# Reading a minibinder's interface with a bacterial heme NO-binding protein

The target is a bacterial heme NO-binding domain-containing protein: MDMRVKGMFLKNIVATIKEHKGPQGLEALKRELGDTQFYGMRDYSLEEEVQLHRVAMKILYGDANPNNYFELGKVSFQTYAESAIGKTIMSLFHGNVKKLALSFKMAINTISSGFDIRTEDLGGNRVKITLLHLPYPVEYYKGVFTGAIEYFQKRGEVTQGLVEAHTRAPGDYEYILRWE

The starting design is a helical minibinder of 94 residues: SERIKEFKKEIKELVKNHMDDFIDFYGALLSRMGVEKAEKYLKELKKAKNKREKIKLAIKNLKEEKKKKEGMNKEILKAIIEVLEEVLKEIDNQ

Predicted starting complex, target first:
């Protein structure tokens, strides 16, 4: 399966750097990668995305330690959710945390391709999301999903939430989202 | 419904002030809905010469696809079309 990511994800990482580190952060990014112009509907390789992640973590956090992936994922979701396009997409799922969680397969496949994503309703306020063949540590999507739960907490739709993450094998991850 | 009202508000912001983001959203939405012509529609939208022409083209193509949809997908397309028609009127009245 040839996995690709839309440039919207890469543009969002650039936007996150700009928000937190300003023009100096963008200069550092250009120095490491050369060209930082990404086009939203263009497909990019996962290798390009991973390289961008590593450089972004160096700029944002001082190094590319895998433990920084959680914070990168969370902040990246927060930046996305506040963007014009992110607000528009999030408005489609407003008021229904379970519906959003069960729709992550469709939502991610709308803006990327080839990802093996499975969702399962566990009953109550619990959903399991399984992601296979990822080039990232388990922490990246744990951060993304935590950012999503925090988004609903800020809107008063969730009182508390938790993301549990389990590594089945390198690149094969299970996440259990719970909320109240 | 309250979700549709909020969605229409956000779509109007995209169309009025963030056309490049609207174009990305338009492509993503059509692909998500399984529209066979999604790539063609996106290409045509990008080539249209200005905002007014992009809006007119989007209205035309979304109306055609709405006829083929049911349920929530139809309501989403209807909402987008309504917003596009509102913005087109505002442009034409200036």
């Amino acid at each position: 399966m040839d996995m690709r990511v839309k440039g919207m994800f890469l543009k969002n990482i650039v936007a996150t750097i700009k928000e937190h580190k300003g023009p100096q952060g963008l200069e550092a990014l250009k120095r490491e990668l050369g060209d930082t112009q990404f086009y939203g509907m263009r497909d990019y390789s996962l290798e390009e995305e991973v390289q961008l992640h590593r450089v972004a973590m160096k700029i944002l956090y001082g190094d590319a330690n895998p433990n920084n992936y959680f914070e990168l994922g969370k902040v990246s979701f927060q930046t996305y959710a506040e963007s014009a396009i992110g607000k528009t997409i999030m408005s489609l799922f407003h008021g229904n945390v379970k519906k959003l969680a069960l729709s992550f397969k469709m939502a991610i496949n709308t803006i990327s391709s080839g990802f093996d994503i499975r969702t399962e309703d566990l009953g109550g306020n619990r959903v399991k999301i399984t992601l296979l063949h990822l080039p990232y540590p388990v922490e990246y999507y744990k951060g993304v999903f935590t950012g999503a739960i925090e988004y609903f907490q800020k809107r008063g739709e969730v009182t508390q939430g938790l993301v549990e993450a389990h590594t089945r094998a390198p690149g094969d991850y299970e996440y259990i989202l719970r909320w109240e | 419904s309250e979700r549709i009202k909020e969605f229409k508000k956000e779509i109007k912001e995209l169309v009025k002030n963030h056309m490049d983001d609207f174009i990305d959203f338009y492509g993503a939405l059509l692909s998500r809905m399984g529209v066979e012509k999604a790539e063609k529609y996106l290409k045509e939208l990008k080539k249209a010469k200005n905002k007014r022409e992009k809006i007119k083209l989007a209205i035309k193509n979304l109306k055609e696809e709405k006829k083929k949809k049911e349920g929530m997908n139809k309501e989403i397309l209807k909402a987008i079309i309504e917003v596009l028609e509102e913005v087109l009127k505002e442009i034409d009245n200036q």

The site centres on a helical stretch of the target that presents A84, I85, K87, T88, I89, S91 and L92. Around it lie the target's loop residues M41 and H94 and another helical patch carrying M106 and T110. The binder meets this surface mainly with helices 1 and 2.

All structures here are predicted, and every binding outcome is inferred from them rather than measured. Each mutant is made from, and compared with, the best design so far, called the parent.

## Helix 3 and the central face

L45->R puts a charged side chain in binder helix 3, replacing a leucine that has no lasting contact with the target. In silico, affinity declines relative to the parent. The mutant cannot be placed reliably on the target, so contacts offer no explanation, though the leucine may support the binder's own fold.

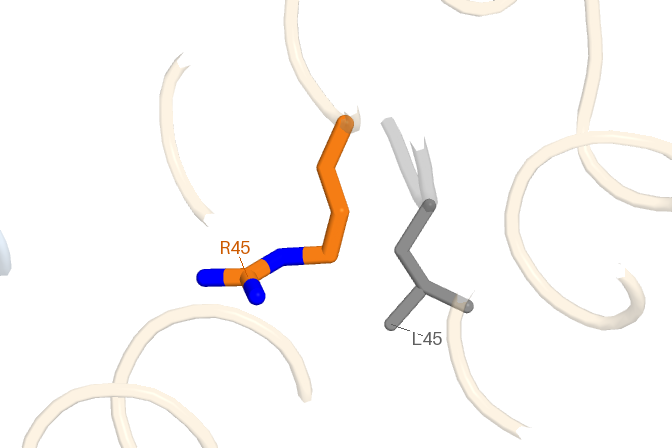
L45->R, with the old side chain gray and the new one orange; target residues, blue in close-ups, are too distant to appear here. Only one of the repeated predictions is pictured each time, with dashes for its possible hydrogen bonds; only those that persist from model to model count as bonds in the text.

E10->H + D21->E changes both contact helices. Binder E10, on helix 1, rests against target K87 and T88, while D21, on helix 2, meets target I85. The predicted hold on the target tightens, and both edits are carried forward. The new residues keep the same partners, while binder L14 gains target I85 and binder D24 loses target M41. The fit around I85 may improve, but neither edit can be credited alone.

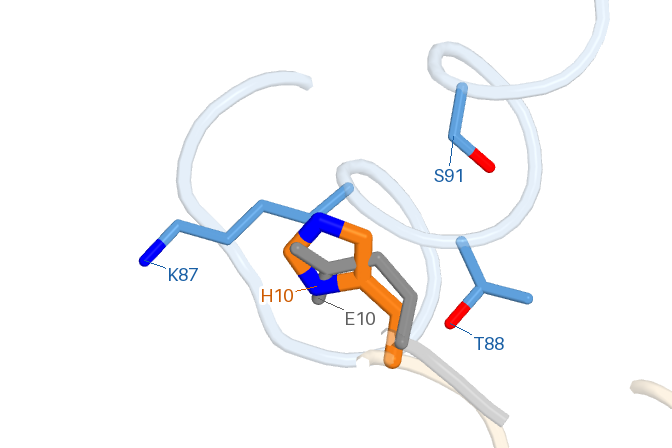
E10->H beside target K87, T88 and S91.

F7->E replaces a helix 1 phenylalanine that lies against target T88 and L92. Binding is predicted to deteriorate sharply, and no dependable arrangement of the complex emerges. A carboxylate is probably a poor substitute for a ring covering leucine and the methyl group of threonine, since burying an unpaired charge is costly.

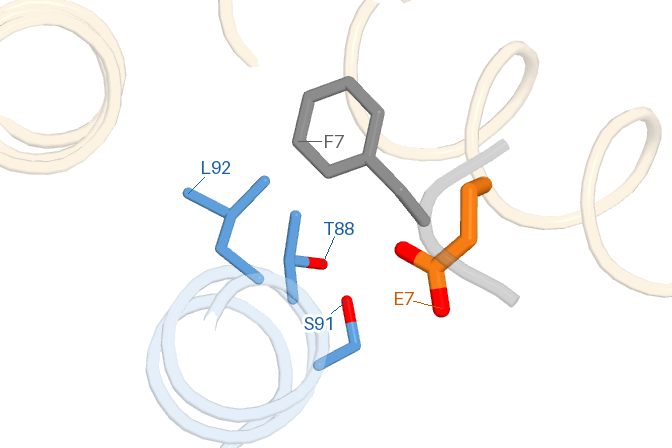
F7->E with target T88, S91 and L92.

D24->Y + K46->G removes a helix 2 aspartate that touches target M8 and G40 and forms a salt bridge with target K11, along with a helix 3 lysine that grazes target M41. The pair leaves an about equally good predicted binder, and the parent stays. Y24 lies against target K6, M8, M41 and I85, and G46 makes no consistent contact. The added packing may be offset by the lost salt bridge or by glycine loosening its helix.

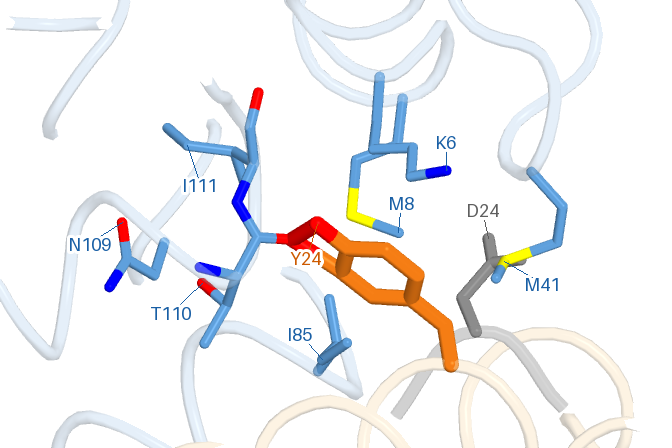
D24->Y among target residues including K6, M8, M41 and I85.

E6->W alters a helix 1 glutamate that touches target S91, hydrogen-bonds to H94 and forms a salt bridge with R155. The modelled complex binds less tightly than the parent's. The tryptophan only brushes target S91, which suggests that its bulk cannot replace matched polar interactions at this edge of the site.

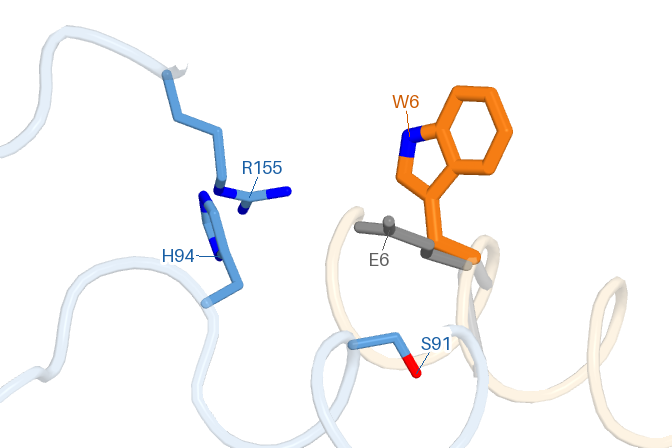
E6->W with target S91, H94 and R155.

## The rings around target T88

F25->Q swaps the helix 2 ring that spans target I85, T88 and I89 for a polar amide. Computed affinity falls far below the parent's, and the mutant's position on the target is uncertain. The target's isoleucine side chains offer an amide no hydrogen bonds, so the likely cause is lost hydrophobic packing.

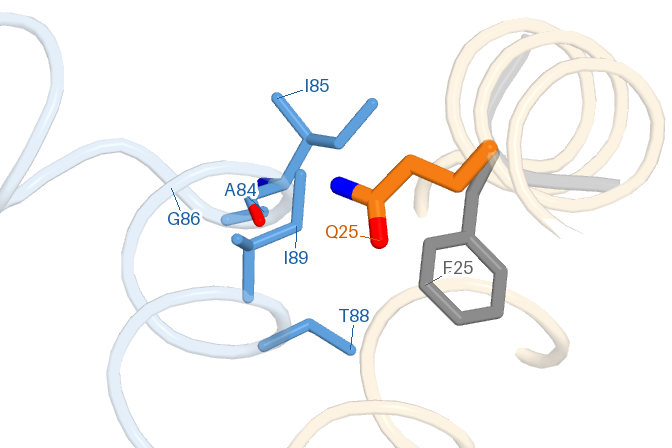
F25->Q, with the mutant laid onto the earlier design's pose, near target I85, T88 and I89.

F7->W enlarges the binder ring that covers target T88 and L92. The predicted hold is neither clearly tighter nor looser, so F7 stays. Tryptophan keeps both partners and adds packing and a hydrogen bond with target S91, while the binder shifts and its E6 loses S91. A larger aromatic seems acceptable, with gains and losses roughly cancelling.

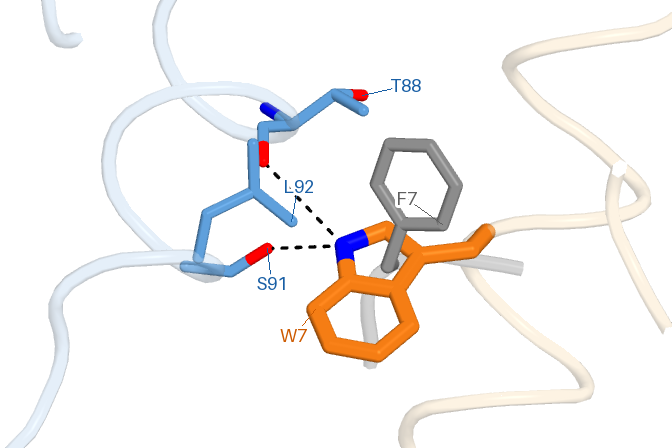
F7->W against target T88, S91 and L92.

## Helix 2 and the target's M41 loop

D24->M again replaces the binder aspartate that meets target M8 and G40 and pairs with target K11. Predicted binding improves greatly, and this mutant becomes the parent. M24 settles against target K6, M41 and T110. Nearby, binder D20 reaches target M41, E21 hydrogen-bonds to the backbone of target I85, and F25 gains target L92. A flexible nonpolar chain apparently fits well enough to outweigh the salt bridge. It may suit the spot better than rigid tyrosine, though K46->G clouds that comparison.

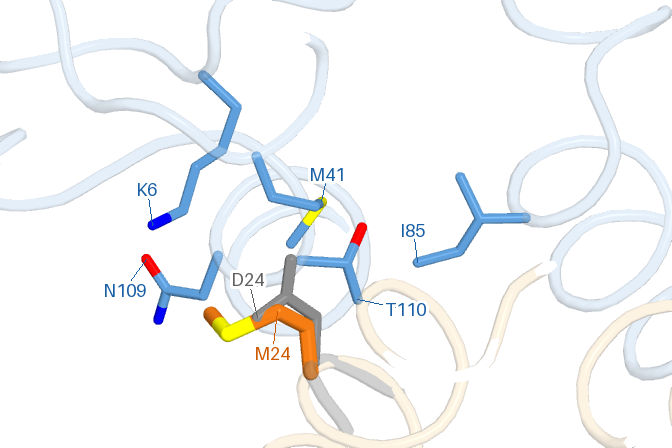
D24->M, with the old binder laid onto the new pose, near target K6, M41 and T110.

D20->Q lengthens and neutralizes the helix 2 residue that now touches target M41. The edit leaves a much weaker predicted binder. Q20 keeps M41, adds target K6 and hydrogen-bonds to the backbone of target T110, but the binder moves, and its R3, E6 and F7 lose target H94, S91 and T88, respectively. The local gain seems to come at the expense of helix 1.

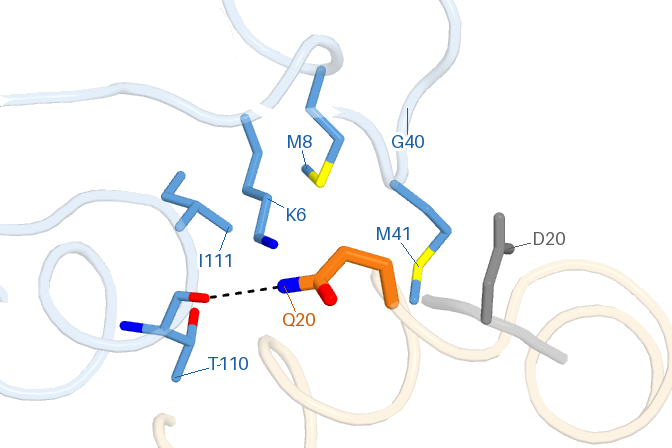
D20->Q among target residues including K6, M41 and T110.

## Helix 1 and the body of the binder

F7->N puts a small amide in place of the binder ring over target T88 and L92. The complex is predicted to bind far less tightly than the parent's. N7 touches T88 and hydrogen-bonds to target S91 but gives up L92, and as the binder shifts, its H10 leaves target K87 and T88. A hydrogen bond is probably poor compensation for the ring's nonpolar surface.

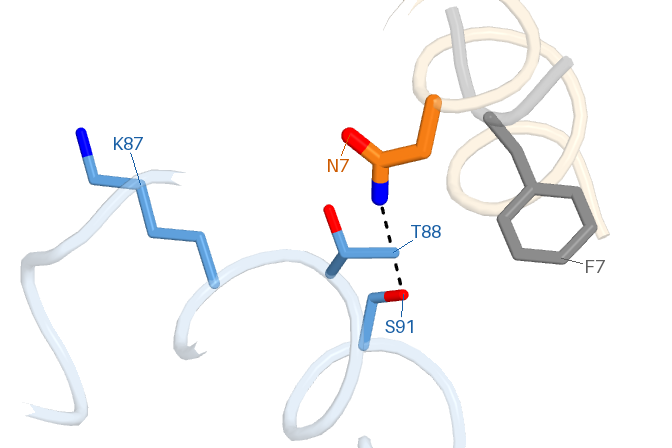
F7->N, with the old binder laid onto the new pose, beside target K87, T88 and S91.

F7->Y adds just a hydroxyl to the same ring beside target T88 and L92. In silico, affinity drops below the parent's. Y7 contacts target S91 and L92 and hydrogen-bonds to their backbone, but it leaves T88, and the binder changes position. Satisfying the hydroxyl may pull the ring from a seat that phenylalanine and tryptophan both hold, spanning T88 and L92.

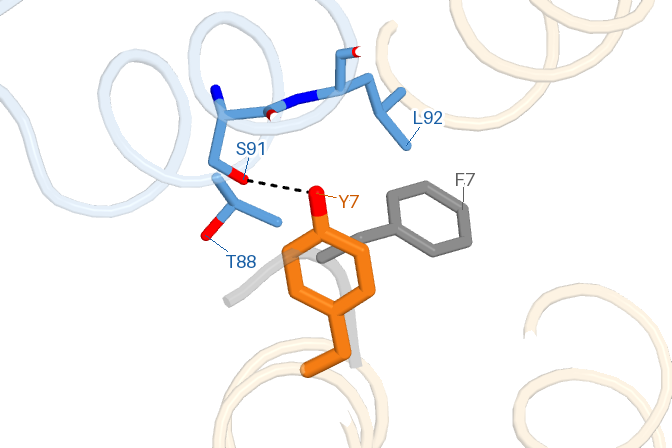
F7->Y with target T88, S91 and L92.

A58->I enlarges an alanine in binder helix 4 that makes no regular contact with the target. The predicted hold becomes much looser. I58 does not engage the target either, yet the binder shifts, and its R3, E6 and F7 part from target H94, S91 and L92, respectively. The branched side chain may crowd the binder's own helices and distort the binding face.

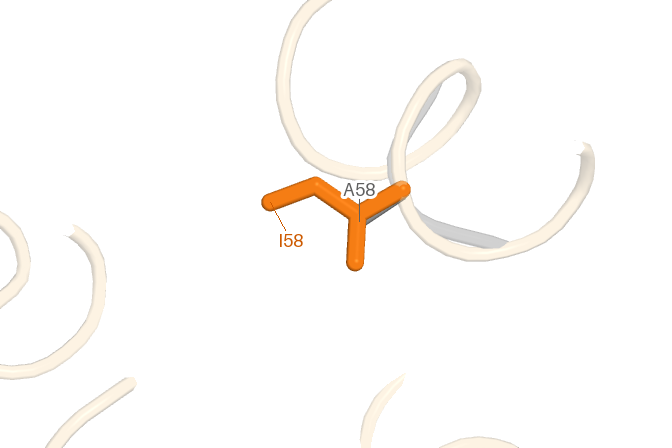
A58->I, with the old binder laid onto the new pose and no target residue near enough to draw.

I11->V trims a carbon from a helix 1 residue that leans on target T88. Binding is expected to improve, and V11 passes into the parent. The valine only skims T88, and binder F25 loses target L92, so the contacts do not explain the gain.

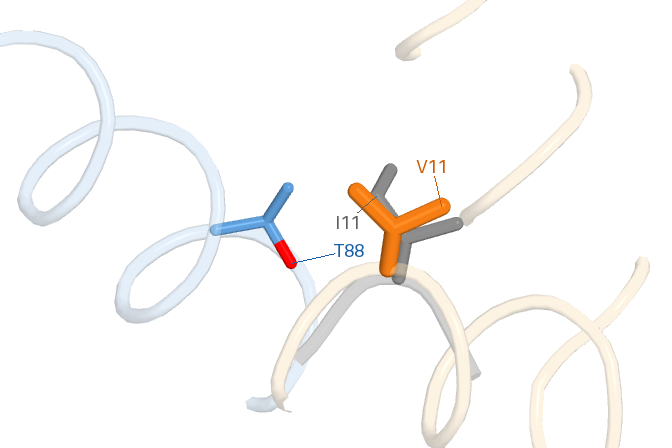
I11->V next to target T88.

## Around target I85 and along helix 2

L14->N + A28->I changes a helix 1 leucine that covers target A84, I85 and T88, and a helix 2 alanine in faint contact with target M106 and T110. Together they leave a far weaker predicted binder, with no trustworthy placement on the target. Asparagine may forfeit hydrophobic packing, isoleucine may crowd the interface, or both may contribute.

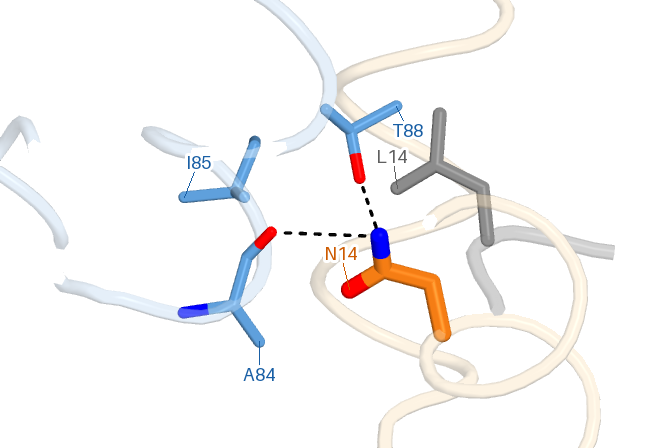
L14->N with target A84, I85 and T88.

R3->S + F25->Y shortens the helix 1 arginine that rests on target H94 and adds a hydroxyl to the binder ring over target I85, T88 and I89. The modelled complex binds much less tightly than the parent's. S3 just reaches target S91, Y25 retains only I89, and binder M24 and R32 lose contacts too. The hydroxyl may sit badly in this nonpolar patch, but losing the arginine could also matter.

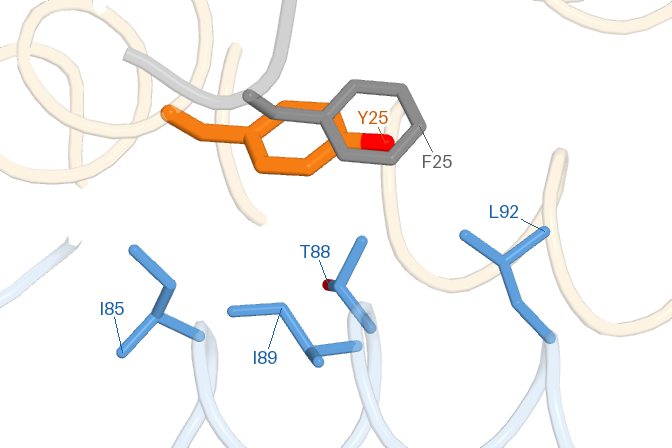
F25->Y beside target I85, T88, I89 and L92.

V11->T + E21->D makes the binder valine at the fringe of target T88 more polar. It also shortens the glutamate that touches target M41 and I85 and hydrogen-bonds to the I85 backbone. Computed affinity declines steeply. T11 still skims T88, whereas D21 keeps its contact with I85 but loses M41 and the hydrogen bond. Shorter reach is a plausible cause, consistent with the earlier gain involving D21->E, although neither mutant isolates position 21.

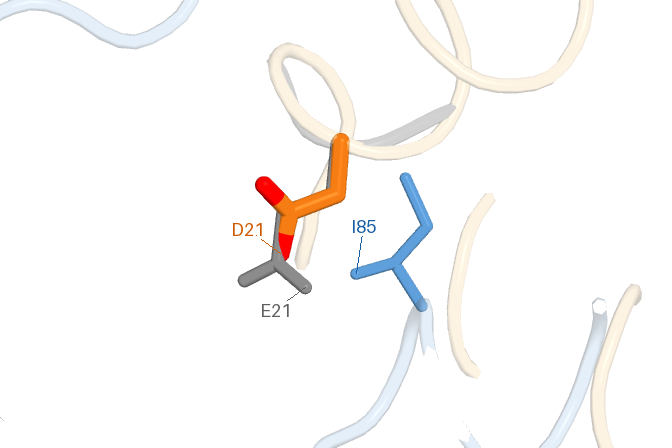
E21->D, with the old binder laid onto the new pose, next to target I85.

D20->R + F25->Y reverses the binder's charge beside target M41 and again puts tyrosine in place of the ring on target I85, T88 and I89. Predicted binding deteriorates greatly. This time Y25 keeps the ring's partners, while R20 finds no stable contact and binder R32 loses target F93 and its hydrogen bond to S103. Both mutants containing Y25 fare badly, which casts suspicion on the hydroxyl, but position 20 is also sensitive on its own.

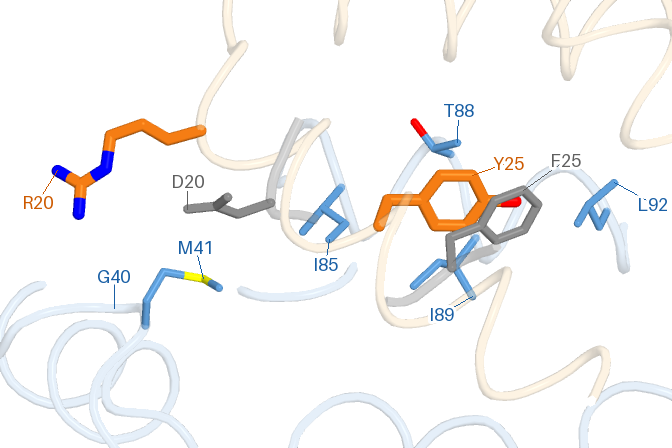
F25->Y and D20->R with target residues including M41, I85, T88 and I89.

S31->K places a long, positive side chain on binder helix 2, where serine has no persistent target contact. The predicted hold is about the same, and the parent is kept. Lysine finds no steady partner on the target either, probably because it faces solvent.

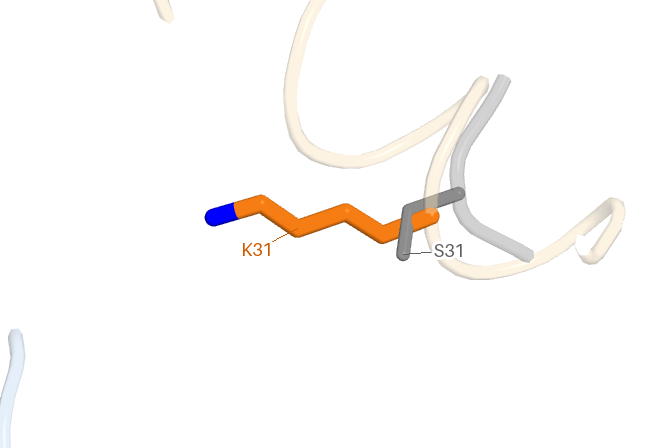
S31->K, with no target residue close enough to show.

## The whole interface

The best design carries E10->H + I11->V + D21->E + D24->M. Its interface is modelled with confidence, and it is predicted to bind far better than the start.

Its sequence is: SERIKEFKKHVKELVKNHMDEFIMFYGALLSRMGVEKAEKYLKELKKAKNKREKIKLAIKNLKEEKKKKEGMNKEILKAIIEVLEEVLKEIDNQ

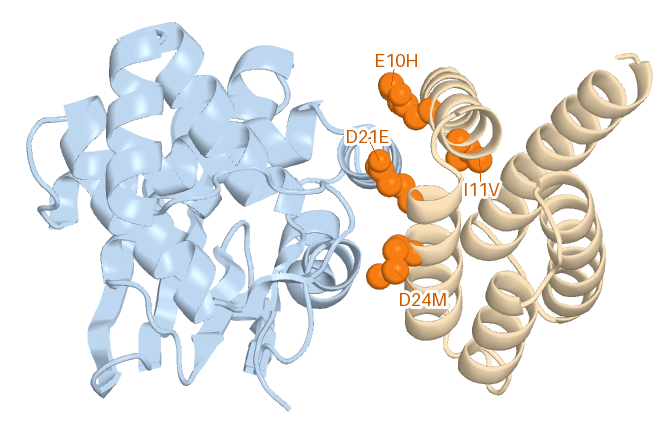
The final complex, with the target pale blue, the binder pale orange and the side chains that differ from the start as orange spheres.

The predictions favor a nonpolar centre, with binder F7 across target T88 and L92, L14 on target A84, I85 and T88, and F25 over target I85, T88 and I89. Position 7 does best with phenylalanine or tryptophan, and no tested replacement matches phenylalanine at 25. The case for leucine at 14 rests on its contacts and a paired edit.

Around that centre, they favor flexible methionine at binder position 24, near target T110, and compact valine at 11. Polar residues have their places as well: glutamate at 6 by target H94 and aspartate at 20 by target M41. Histidine at 10 and glutamate at 21, which reaches the backbone of target I85, are supported as a pair.

The models argue against charges, amides and tyrosine in place of the central rings, and against extra bulk at binder position 58 or arginine at 45, even though neither position engages the target. They also caution against new hydrogen bonds that come with a displaced helix 1. The designs predicted to bind best keep both contact helices seated on the target's nonpolar patch.